The patch this antibody covered on its target, an mRNA interferase from an unclassified member of the Actinomycetota, was made mostly of loops, with a little helix and strand mixed in. It took in the start of the protein chain and was rich in arginine. The binder was an Fv, whose heavy and light chains are called HC and LC here, with residues numbered sequentially along each chain rather than by an antibody scheme.

The target sequence: MGRRVTYLRGTIWGFAFEPGAAPKPALIVSNNARNQSRWPHVHVVRITTAPKQPRDTIVEIPAGEGATGRVMCDDLIPVPKAQLREQLGALSPNAMRRVDTALKLVLALG

The starting antibody: VH: DVQLVESGGGLVQPGGSRKLSCSASGFTFSDYIMHWVRQAPEKGLEWVAYINPGGGEAYYADTVKGRFTISRDDPKNTLFLQMTSLRSEDTAMYYCVREVIYDVYHGEYFWGQGTTLTVSS VL: DIVMTQATSSVPVTPGESVSISCRSSKSVKDKYGYDSLYWFLQRPGQSPQLLIYRASNRLSGVPDRFSGSGSGTAFTLTISRLEAEDVGVYYCMQANLYSDTFGAGTKLELK

Here is the predicted structure of the unmutated complex.
């Protein structure tokens, strides 16, 4: 018997970006209609604590959010829902608006 | 308690139109895939259509494509089936169905009581 | 455009016996992750259909363990051991994919 799971935009999940690697935080950025459909994937971007040179496509996570580090919006990838581990947290609507801006830049969307 | 209550059936002439409704309660309607499934007298179950959360994507059985439109009004917790160019073969009990997805893929269906549509001259 | 075939339309049964119901699909119901998107429903007389088995072999919570699903790809079986009078009704197999559902025609179990 499986457990009901809700994949929502702005939530952060453990995901092994390389086979055999330790799970790292992945931020769901696909829209919720897609996330809660029969489609077996979501789209994520990586969160890292590693220091990075400033770029408009890297969003520093503010203090007090559901995660620490920075969102690597250049690393937009599809991920099977079945391979998402536990939910690790979520970003606020304000933090997600900054992610939205960075994603628009990456994808040249106005 | 989860409730799905269909309405809008009845007698319709061939070539006519009808809009079925399904009122939902007891769950967050906007989170779920919703279906229409029908069962003609003395026949088995036939899937008609489903609509994803948000209402942007809908899929139809070949037998109803171009004639039926599934839609949803999430603020009002209501599912619709707009039917046009009705035929005698569309005579059936129509069920509103909620699909619940467990962990990986499809999981569980919750069915309403149904509403009967009769297409007859 | 998957066709689901239940070759047997009706099976007379006696409480206590074991019964198997077959279902075949015109092409594989496996998704790209290897899961069989095959489901079994029971419709008891005068009731709405009830899901029993999802993904070919997984019993839904509250479904008695006398119900067992097996098979893979294109051929599937629902087995009811120690059948009870309340198990009579019509059994449907169904495939579900990204675009559609398709039901078999049903197999009716009825008391002898």
């Amino acid at each position: 018997m499986g457990r009901r799971v809700t994949y929502l935009r702005g939530t952060i999940w453990g995901f092994a970006f390389e086979p055999g690697a330790a799970p790292k935080p992945a931020l769901i950025v696909s829209n919720n209609a897609r996330n809660q459909s029969r489609w077996p994937h979501v789209h994520v971007v990586r969160i890292t604590t590693a220091p990075k040179q400033p770029r408009d496509t890297i969003v520093e996570i503010p203090a007090g959010e559901g995660a620490t580090g920075r969102v690597m919006c250049d690393d937009l990838i599809p991920v099977p829902k079945a391979q998402l581990r536990e939910q690790l947290g979520a970003l606020s609507p304000n933090a997600m608006r900054r992610v939205d801006t960075a994603l628009k830049l990456v994808l040249a969307l106005g | 308690d989860v409730q799905l209550v269909e309405s809008g059936g009845g007698l319709v002439q061939p070539g006519g139109s009808r809009k079925l409704s399904c009122s939902a309660s007891g769950f967050t309607f906007s989170d779920y895939i919703m279906h229409w499934v029908r069962q003609a007298p003395e026949k088995g179950l036939e899937w008609v259509a489903y609509i994803n959360p948000g209402g942007g994507e809908a899929y139809y059985a070949d037998t109803v494509k171009g004639r039926f439109t599934i839609s949803r009004d999430d603020p009002k917790n209501t599912l619709f089936l707009q039917m046009t160019s009705l035929r005698s073969e569309d005579t059936a009990m129509y069920y509103c169905v909620r699909e619940v997805i467990y962990d990986v893929y499809h999981g569980e269906y919750f069915w309403g009581q149904g509403t009967t549509l009769t297409v007859s001259s | 455009d998957i066709v689901m075939t239940q070759a047997t339309s009706s099976v007379p049964v006696t409480p206590g016996e074991s019964v198997s119901i077959s279902c075949r699909s015109s092409k594989s119901v496996k998704d790209k992750y290897g899961y069989d998107s095959l489901y079994w429903f029971l419709q008891r007389p005068g009731q709405s259909p009830q899901l029993l088995i999802y993904r070919a072999s997984n019993r839904l919570s509250g479904v008695p363990d006398r119900f067992s699903g097996s098979g893979s790809g294109t051929a599937f079986t629902l087995t009811i051991s120690r059948l009870e009078a309340e198990d009579v009704g019509v059994y449907y197999c169904m495939q579900a994919n990204l675009y559609s559902d398709t039901f078999g025609a049903g197999t009716k179990l009825e008391l002898k």

Every structure here was computed, and every verdict on binding is a prediction drawn from a modeled interface, with nothing measured.

In the starting model, target R38 formed salt bridges with HC E99 and LC D101, hydrogen-bonded to HC Y109 and the backbone of LC N97, and lay against HC Y50, HC H106 and LC L98. The third HC loop reached the target's N-terminus and A82, while LC Y33 sat by target P40, H41 and P80. A script chose the mutations, each time applying them to the best design so far, the baseline.

The first mutant combined HC D31->Y, HC Y105->F and LC D101->A, and its predicted effect was negative. HC D31 had only grazed target Q36, and HC Y105 had no consistent partner, but LC D101 had paired with target R38. Alanine cannot balance an arginine's charge, which makes that loss a plausible cause. The mutant could not be placed reliably on the target, however, so its new contacts were unknown.

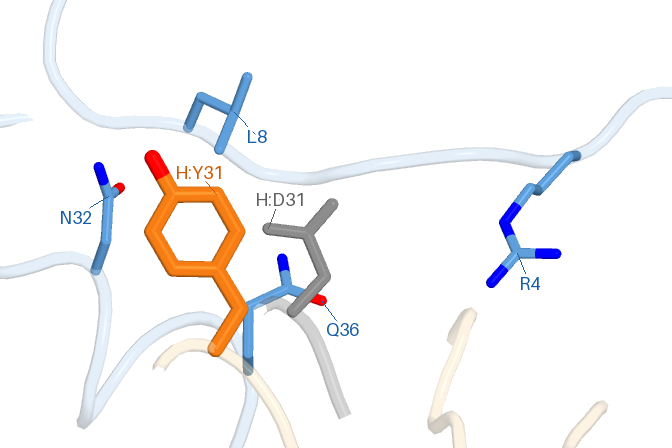
HC D31->Y with target R4, L8, N32 and Q36; in the close-ups, the old side chain is gray, the new one orange and the target's residues blue. Each close-up shows one of several predicted models, with close polar atoms joined by dashes; a bond that most other predictions lack is treated as absent in the text.

HC Y102->F, HC H106->Q and LC N97->Y together also had a negative predicted effect. HC Y102 had rested on target M1, R3 and R4, while the other two residues met target R38. The mutations removed a hydroxyl, replaced a ring and added bulk near that arginine. With no dependable model of the complex, these changes could not be weighed separately.

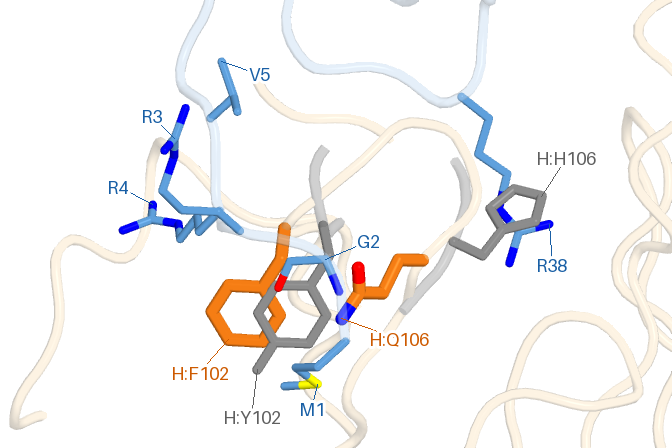
HC Y102->F and HC H106->Q, laid onto the earlier design's pose, with target M1 through V5 and R38.

For HC H35->S, HC D103->K and HC Y109->F, the prediction was negative, and the binding position was again uncertain. HC H35 had been at the fringe of target R38, and HC D103 at the fringe of target R3, V5 and Y7. Phenylalanine lacks the hydroxyl that HC Y109 could offer R38, and lysine brings positive charge toward an already positive surface. Either might have hurt.

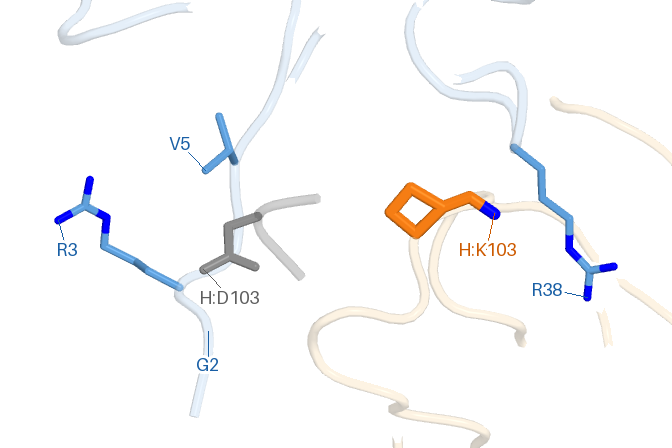
HC D103->K, laid onto the earlier design's pose, with target G2, R3, V5 and R38.

Pairing HC D103->E with HC V104->Y gave a negative predicted effect. Glutamate kept the charge but lengthened the side chain, and tyrosine put a large ring where valine had nestled against target A82. Crowding is a reasonable guess, though no trustworthy structure emerged to check it.

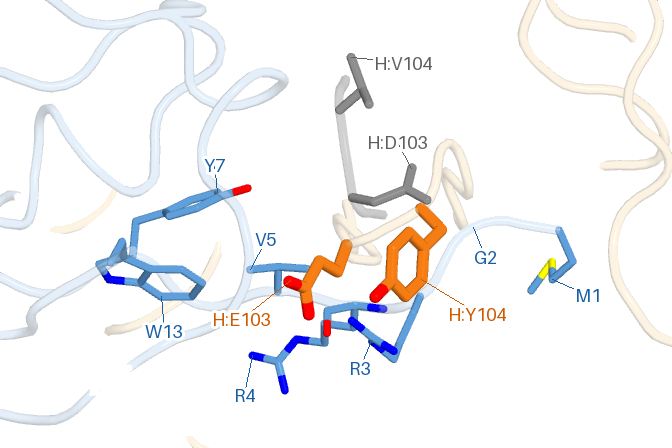
HC D103->E and HC V104->Y, laid onto the earlier design's pose, with target M1 through V5, Y7 and W13.

The predicted effect of HC H106->R with LC L98->E was negative too. Both original residues had lain against target R38, and the leucine also against target W39. An arginine there could repel R38, while glutamate is a poor substitute for leucine beside a tryptophan ring. These remain inferences, since the mutant found no settled position.

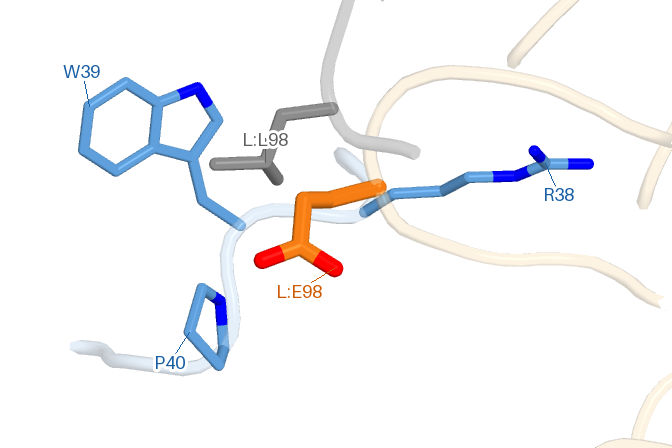
LC L98->E with target R38, W39 and P40.

HC I33->R and LC Y54->R came out negative in the prediction. HC I33 had made nonpolar contact with target S37, and LC Y54, a framework residue, had brushed target G2. The way this mutant sat was unresolved, but extra arginines seem an awkward match for a patch with so many of its own.

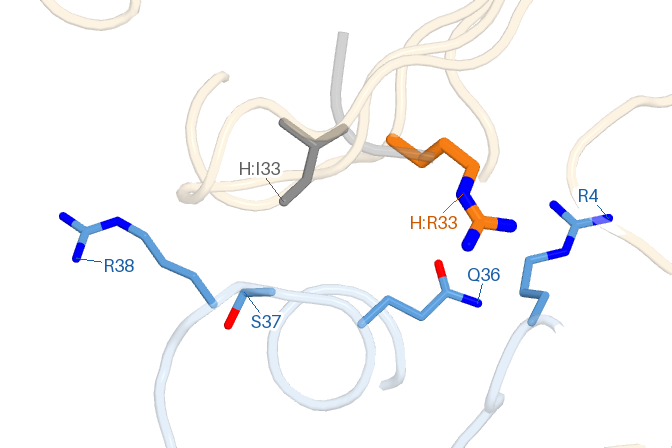
HC I33->R with target R4, Q36, S37 and R38.

Next came HC Y32->W and HC N52->P, with a negative predicted effect and no reliable complex. HC Y32 had no lasting contact in the baseline, whereas HC N52 leaned on target S37. Proline restricts the backbone and might have reshaped the second HC loop, although the bulkier tryptophan could also have been responsible.

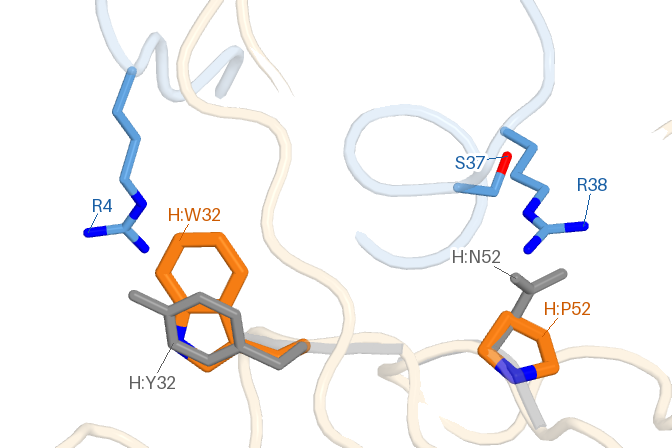
HC N52->P and HC Y32->W, laid onto the earlier design's pose, with target R4, S37 and R38.

With HC S30->R and LC K32->Q, the predicted effect was positive, and this mutant became the baseline. LC K32 had only skimmed target P40 and H41, but the glutamine settled against P40. A neutral side chain may be easier to tuck beside a proline than a charged one. HC position 30 made no regular contact before or after, so its share was unclear. Elsewhere, HC V100 came to rest on target R4, although HC R98 also drew near that residue's like charge.

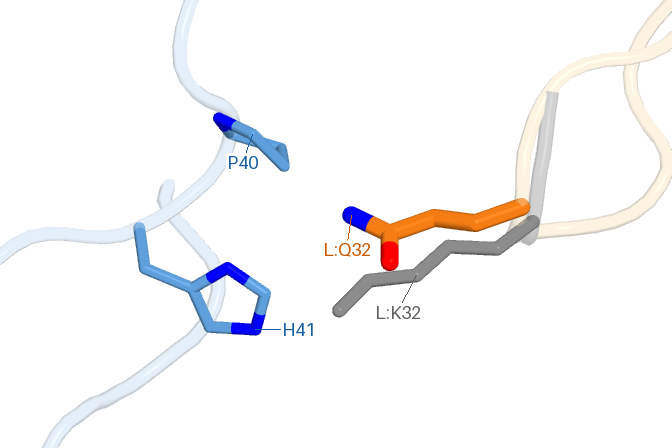
LC K32->Q with target P40 and H41.

Adding HC G107->H and LC A96->Q produced a positive predicted effect, and both were carried forward. The alanine had scarcely reached target R38, while the longer glutamine lay against it and formed a hydrogen bond, a natural role for an amide beside arginine. HC position 107 went from no stable contact to a light touch on R38.

The third HC loop also engaged more closely. The backbone of HC I101 bonded to target R4, HC Y102 made a backbone-to-backbone hydrogen bond with target V5, and HC V104 met target K81. The close approach of HC R98 to target R4 disappeared, as did a bond from the LC S100 backbone to target R38. With so much shifting, neither mutation could take sole credit.

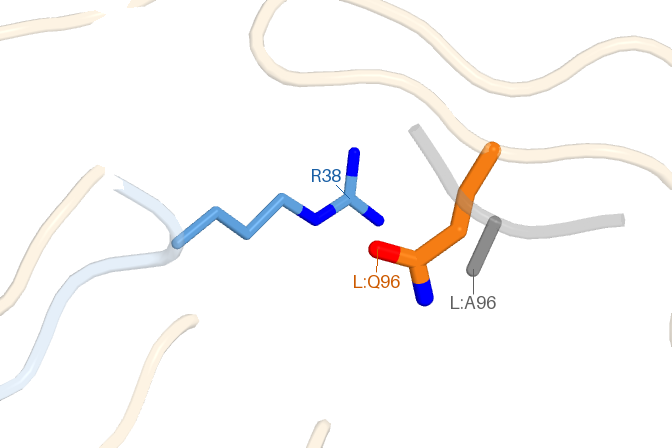
LC A96->Q with target R38.

The predicted effect of HC N52->D with LC N97->S was roughly neutral, so the baseline stayed. Aspartate grazed target S37 much as asparagine now did. Serine preserved the hydrogen bond to target R38, which makes sense for a bond made through the backbone. HC E57 lost a salt bridge to target R34 and LC Q96 lost its hydrogen bond to target R38, at little apparent cost.

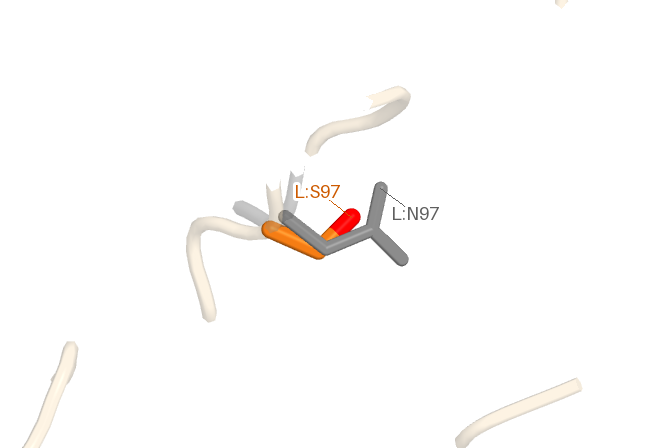
LC N97->S, with no target residue close enough to be drawn.

A mutant carrying HC Y32->F, LC Y33->D and LC D101->S had a negative predicted effect. In this baseline, HC Y32 hydrogen-bonded to target R4, and phenylalanine kept only the packing. LC Y33 had covered target P40 and A82 and bonded to the P40 backbone, whereas the short aspartate hardly reached A82. At LC position 101, the salt bridge to target R38 became a hydrogen bond. R38 also lost its contacts with HC I101 and HC Y109, while regaining the LC S100 backbone. Each mutation gave something up, so all may have contributed.

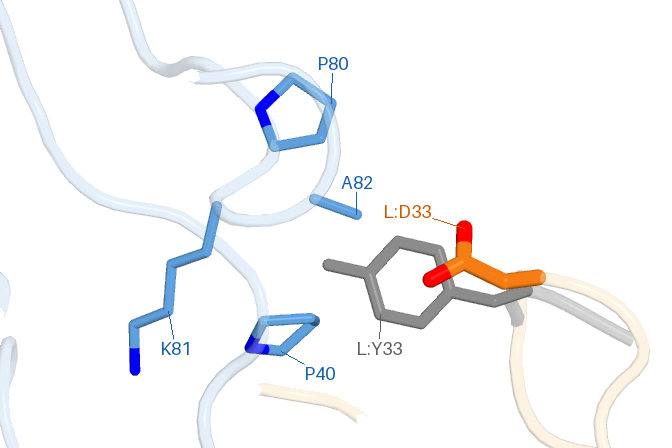
LC Y33->D with target P40, P80, K81 and A82.

For HC Y109->H with LC L98->K, the predicted effect was strongly negative, and no convincing binding position remained. HC Y109 had hydrogen-bonded to target R38, and the shorter histidine may not span that distance. LC L98 had fitted against target R38, W39 and P40. Mutants with either glutamate or lysine there had now fared poorly, suggesting a need for a nonpolar side chain, though neither mutation was tested alone.

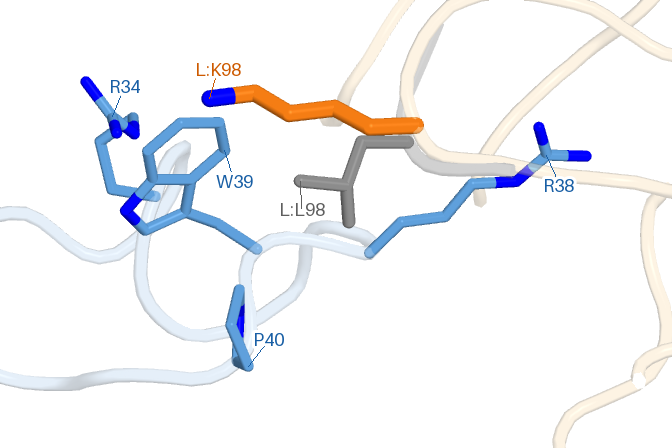
LC L98->K, laid onto the earlier design's pose, with target R34, R38, W39 and P40.

Combining HC F29->I, HC N52->D and LC Q96->A was negative in predicted effect. The return to alanine gave up the hydrogen bond and close packing with target R38. HC position 29 had no persistent contact in either form, and HC D52 pressed more closely on target S37. Also gone were the links from HC E57 to target R34, HC I101 to target R4, and LC L98 to target P40.

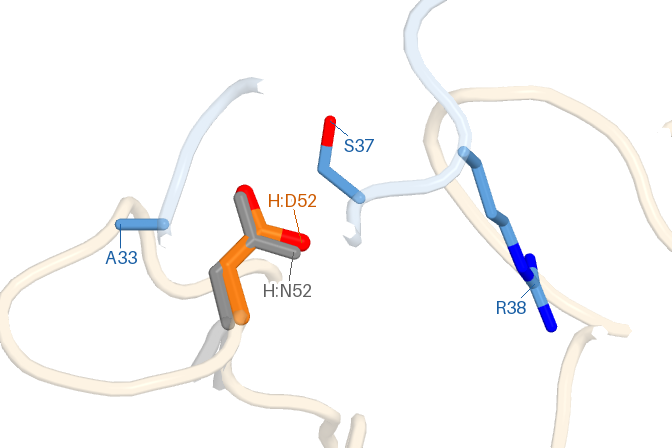
HC N52->D with target A33, S37 and R38.

HC F29->I, HC N52->D and HC Y105->G had a positive predicted effect and formed the new baseline. Neither HC position 29 nor 105 held a contact before or after, and HC D52 only brushed target A33 and S37, so direct contacts did not explain the gain. Elsewhere, HC D103 formed a salt bridge with target R85 and the LC S100 backbone bonded to target R38, while HC E57 let go of target R34. Glycine may have freed the loop to bring HC D103 into position. This mutant differed from the previous one only in having HC G105 and keeping LC Q96, so one or both accounted for the opposite outcomes.

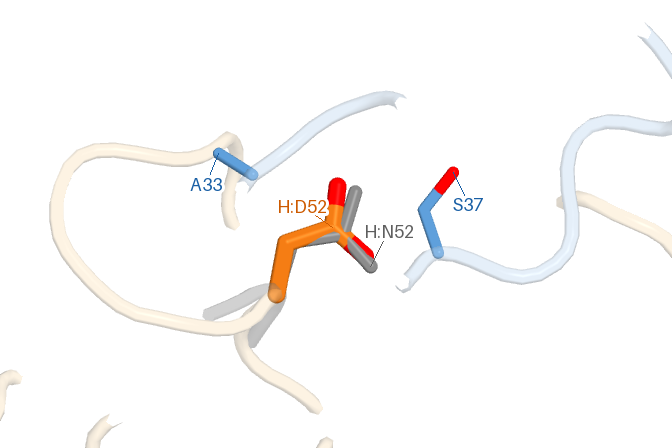
HC N52->D with target A33 and S37.

The prediction for HC I33->V with HC Y59->Q was negative. Valine, a carbon smaller, traded firm contact with target S37 for glancing ones with Q36 and S37, and glutamine lost the tyrosine's faint touch on target W39. HC D52, P53 and I101 closed in on target S37, apparently without compensating. HC Y32 lost its bond to target R4, LC Y99 its contact with target W39, and LC S100 its bond to target R38.

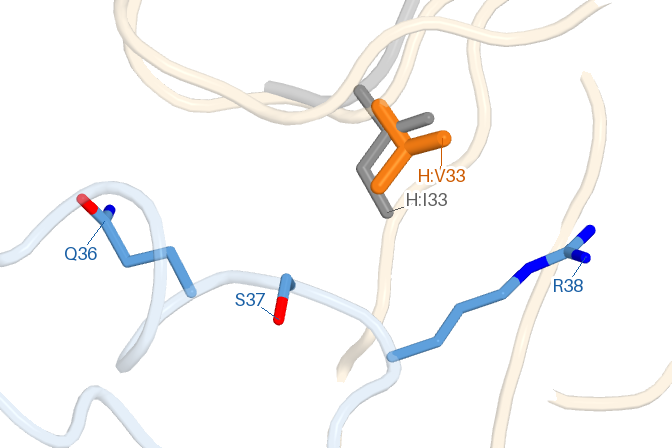
HC I33->V with target Q36, S37 and R38.

HC P53->M and HC Y102->Q yielded a negative predicted effect. Methionine lay against target Q36 as proline had. Glutamine kept the backbone bond to target V5 but lost the packing on target R4, where an aromatic ring offers arginine a broad, flat surface. The hydrogen bonds from HC Y32 to target R4 and LC S100 to target R38 went too. A looser hold on R4 is one explanation, though losing proline's rigidity could have mattered.

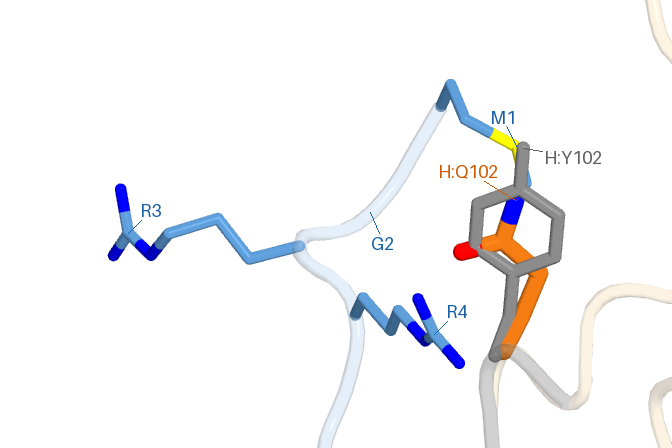
HC Y102->Q with target M1, G2, R3 and R4.

The best design overall therefore carried HC F29->I, S30->R, N52->D, Y105->G and G107->H, with LC K32->Q and A96->Q. Its predicted binding was far better than that of the starting antibody, and its interface was modeled with confidence.

The final sequence: VH: DVQLVESGGGLVQPGGSRKLSCSASGFTIRDYIMHWVRQAPEKGLEWVAYIDPGGGEAYYADTVKGRFTISRDDPKNTLFLQMTSLRSEDTAMYYCVREVIYDVGHHEYFWGQGTTLTVSS VL: DIVMTQATSSVPVTPGESVSISCRSSKSVKDQYGYDSLYWFLQRPGQSPQLLIYRASNRLSGVPDRFSGSGSGTAFTLTISRLEAEDVGVYYCMQQNLYSDTFGAGTKLELK

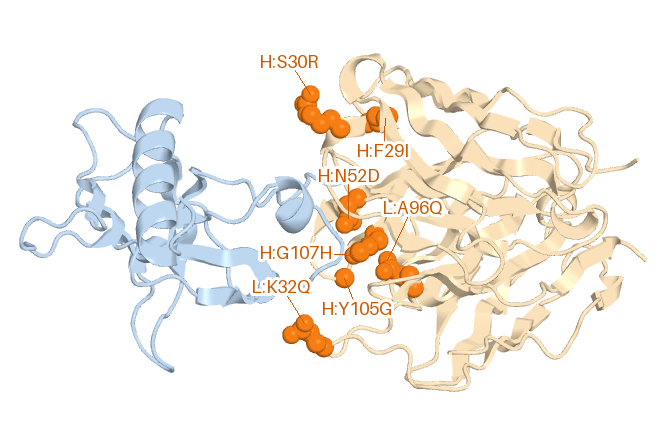
The whole final complex, with the target pale blue, the binder pale orange and the side chains that differ from the start as orange spheres.

For this target, the predictions favored above all a well-surrounded R38: acids at HC 99 and LC 101, tyrosines at HC 50 and 109, glutamine at LC 96, and backbone bonds from LC 97 and 100. Next to it, target W39 and P40 suited leucine at LC 98, tyrosines at LC 33 and 99, and neutral glutamine at LC 32, while target S37 and Q36 suited isoleucine at HC 33 and proline at HC 53. Target R4 and V5 were best met by tyrosines at HC 32 and 102 and the backbone of the third HC loop. That loop also supplied aspartate at HC 103 for target R85 and a compact valine at HC 104 for target K81 and A82.

Because mutations always came in groups, the cautions are inferences. The predictions argued against removing the acid at LC 101, charging LC 98, replacing the contacting tyrosines, enlarging HC 104, or placing positive side chains at HC 33, 103 or 106, close to the target's arginines.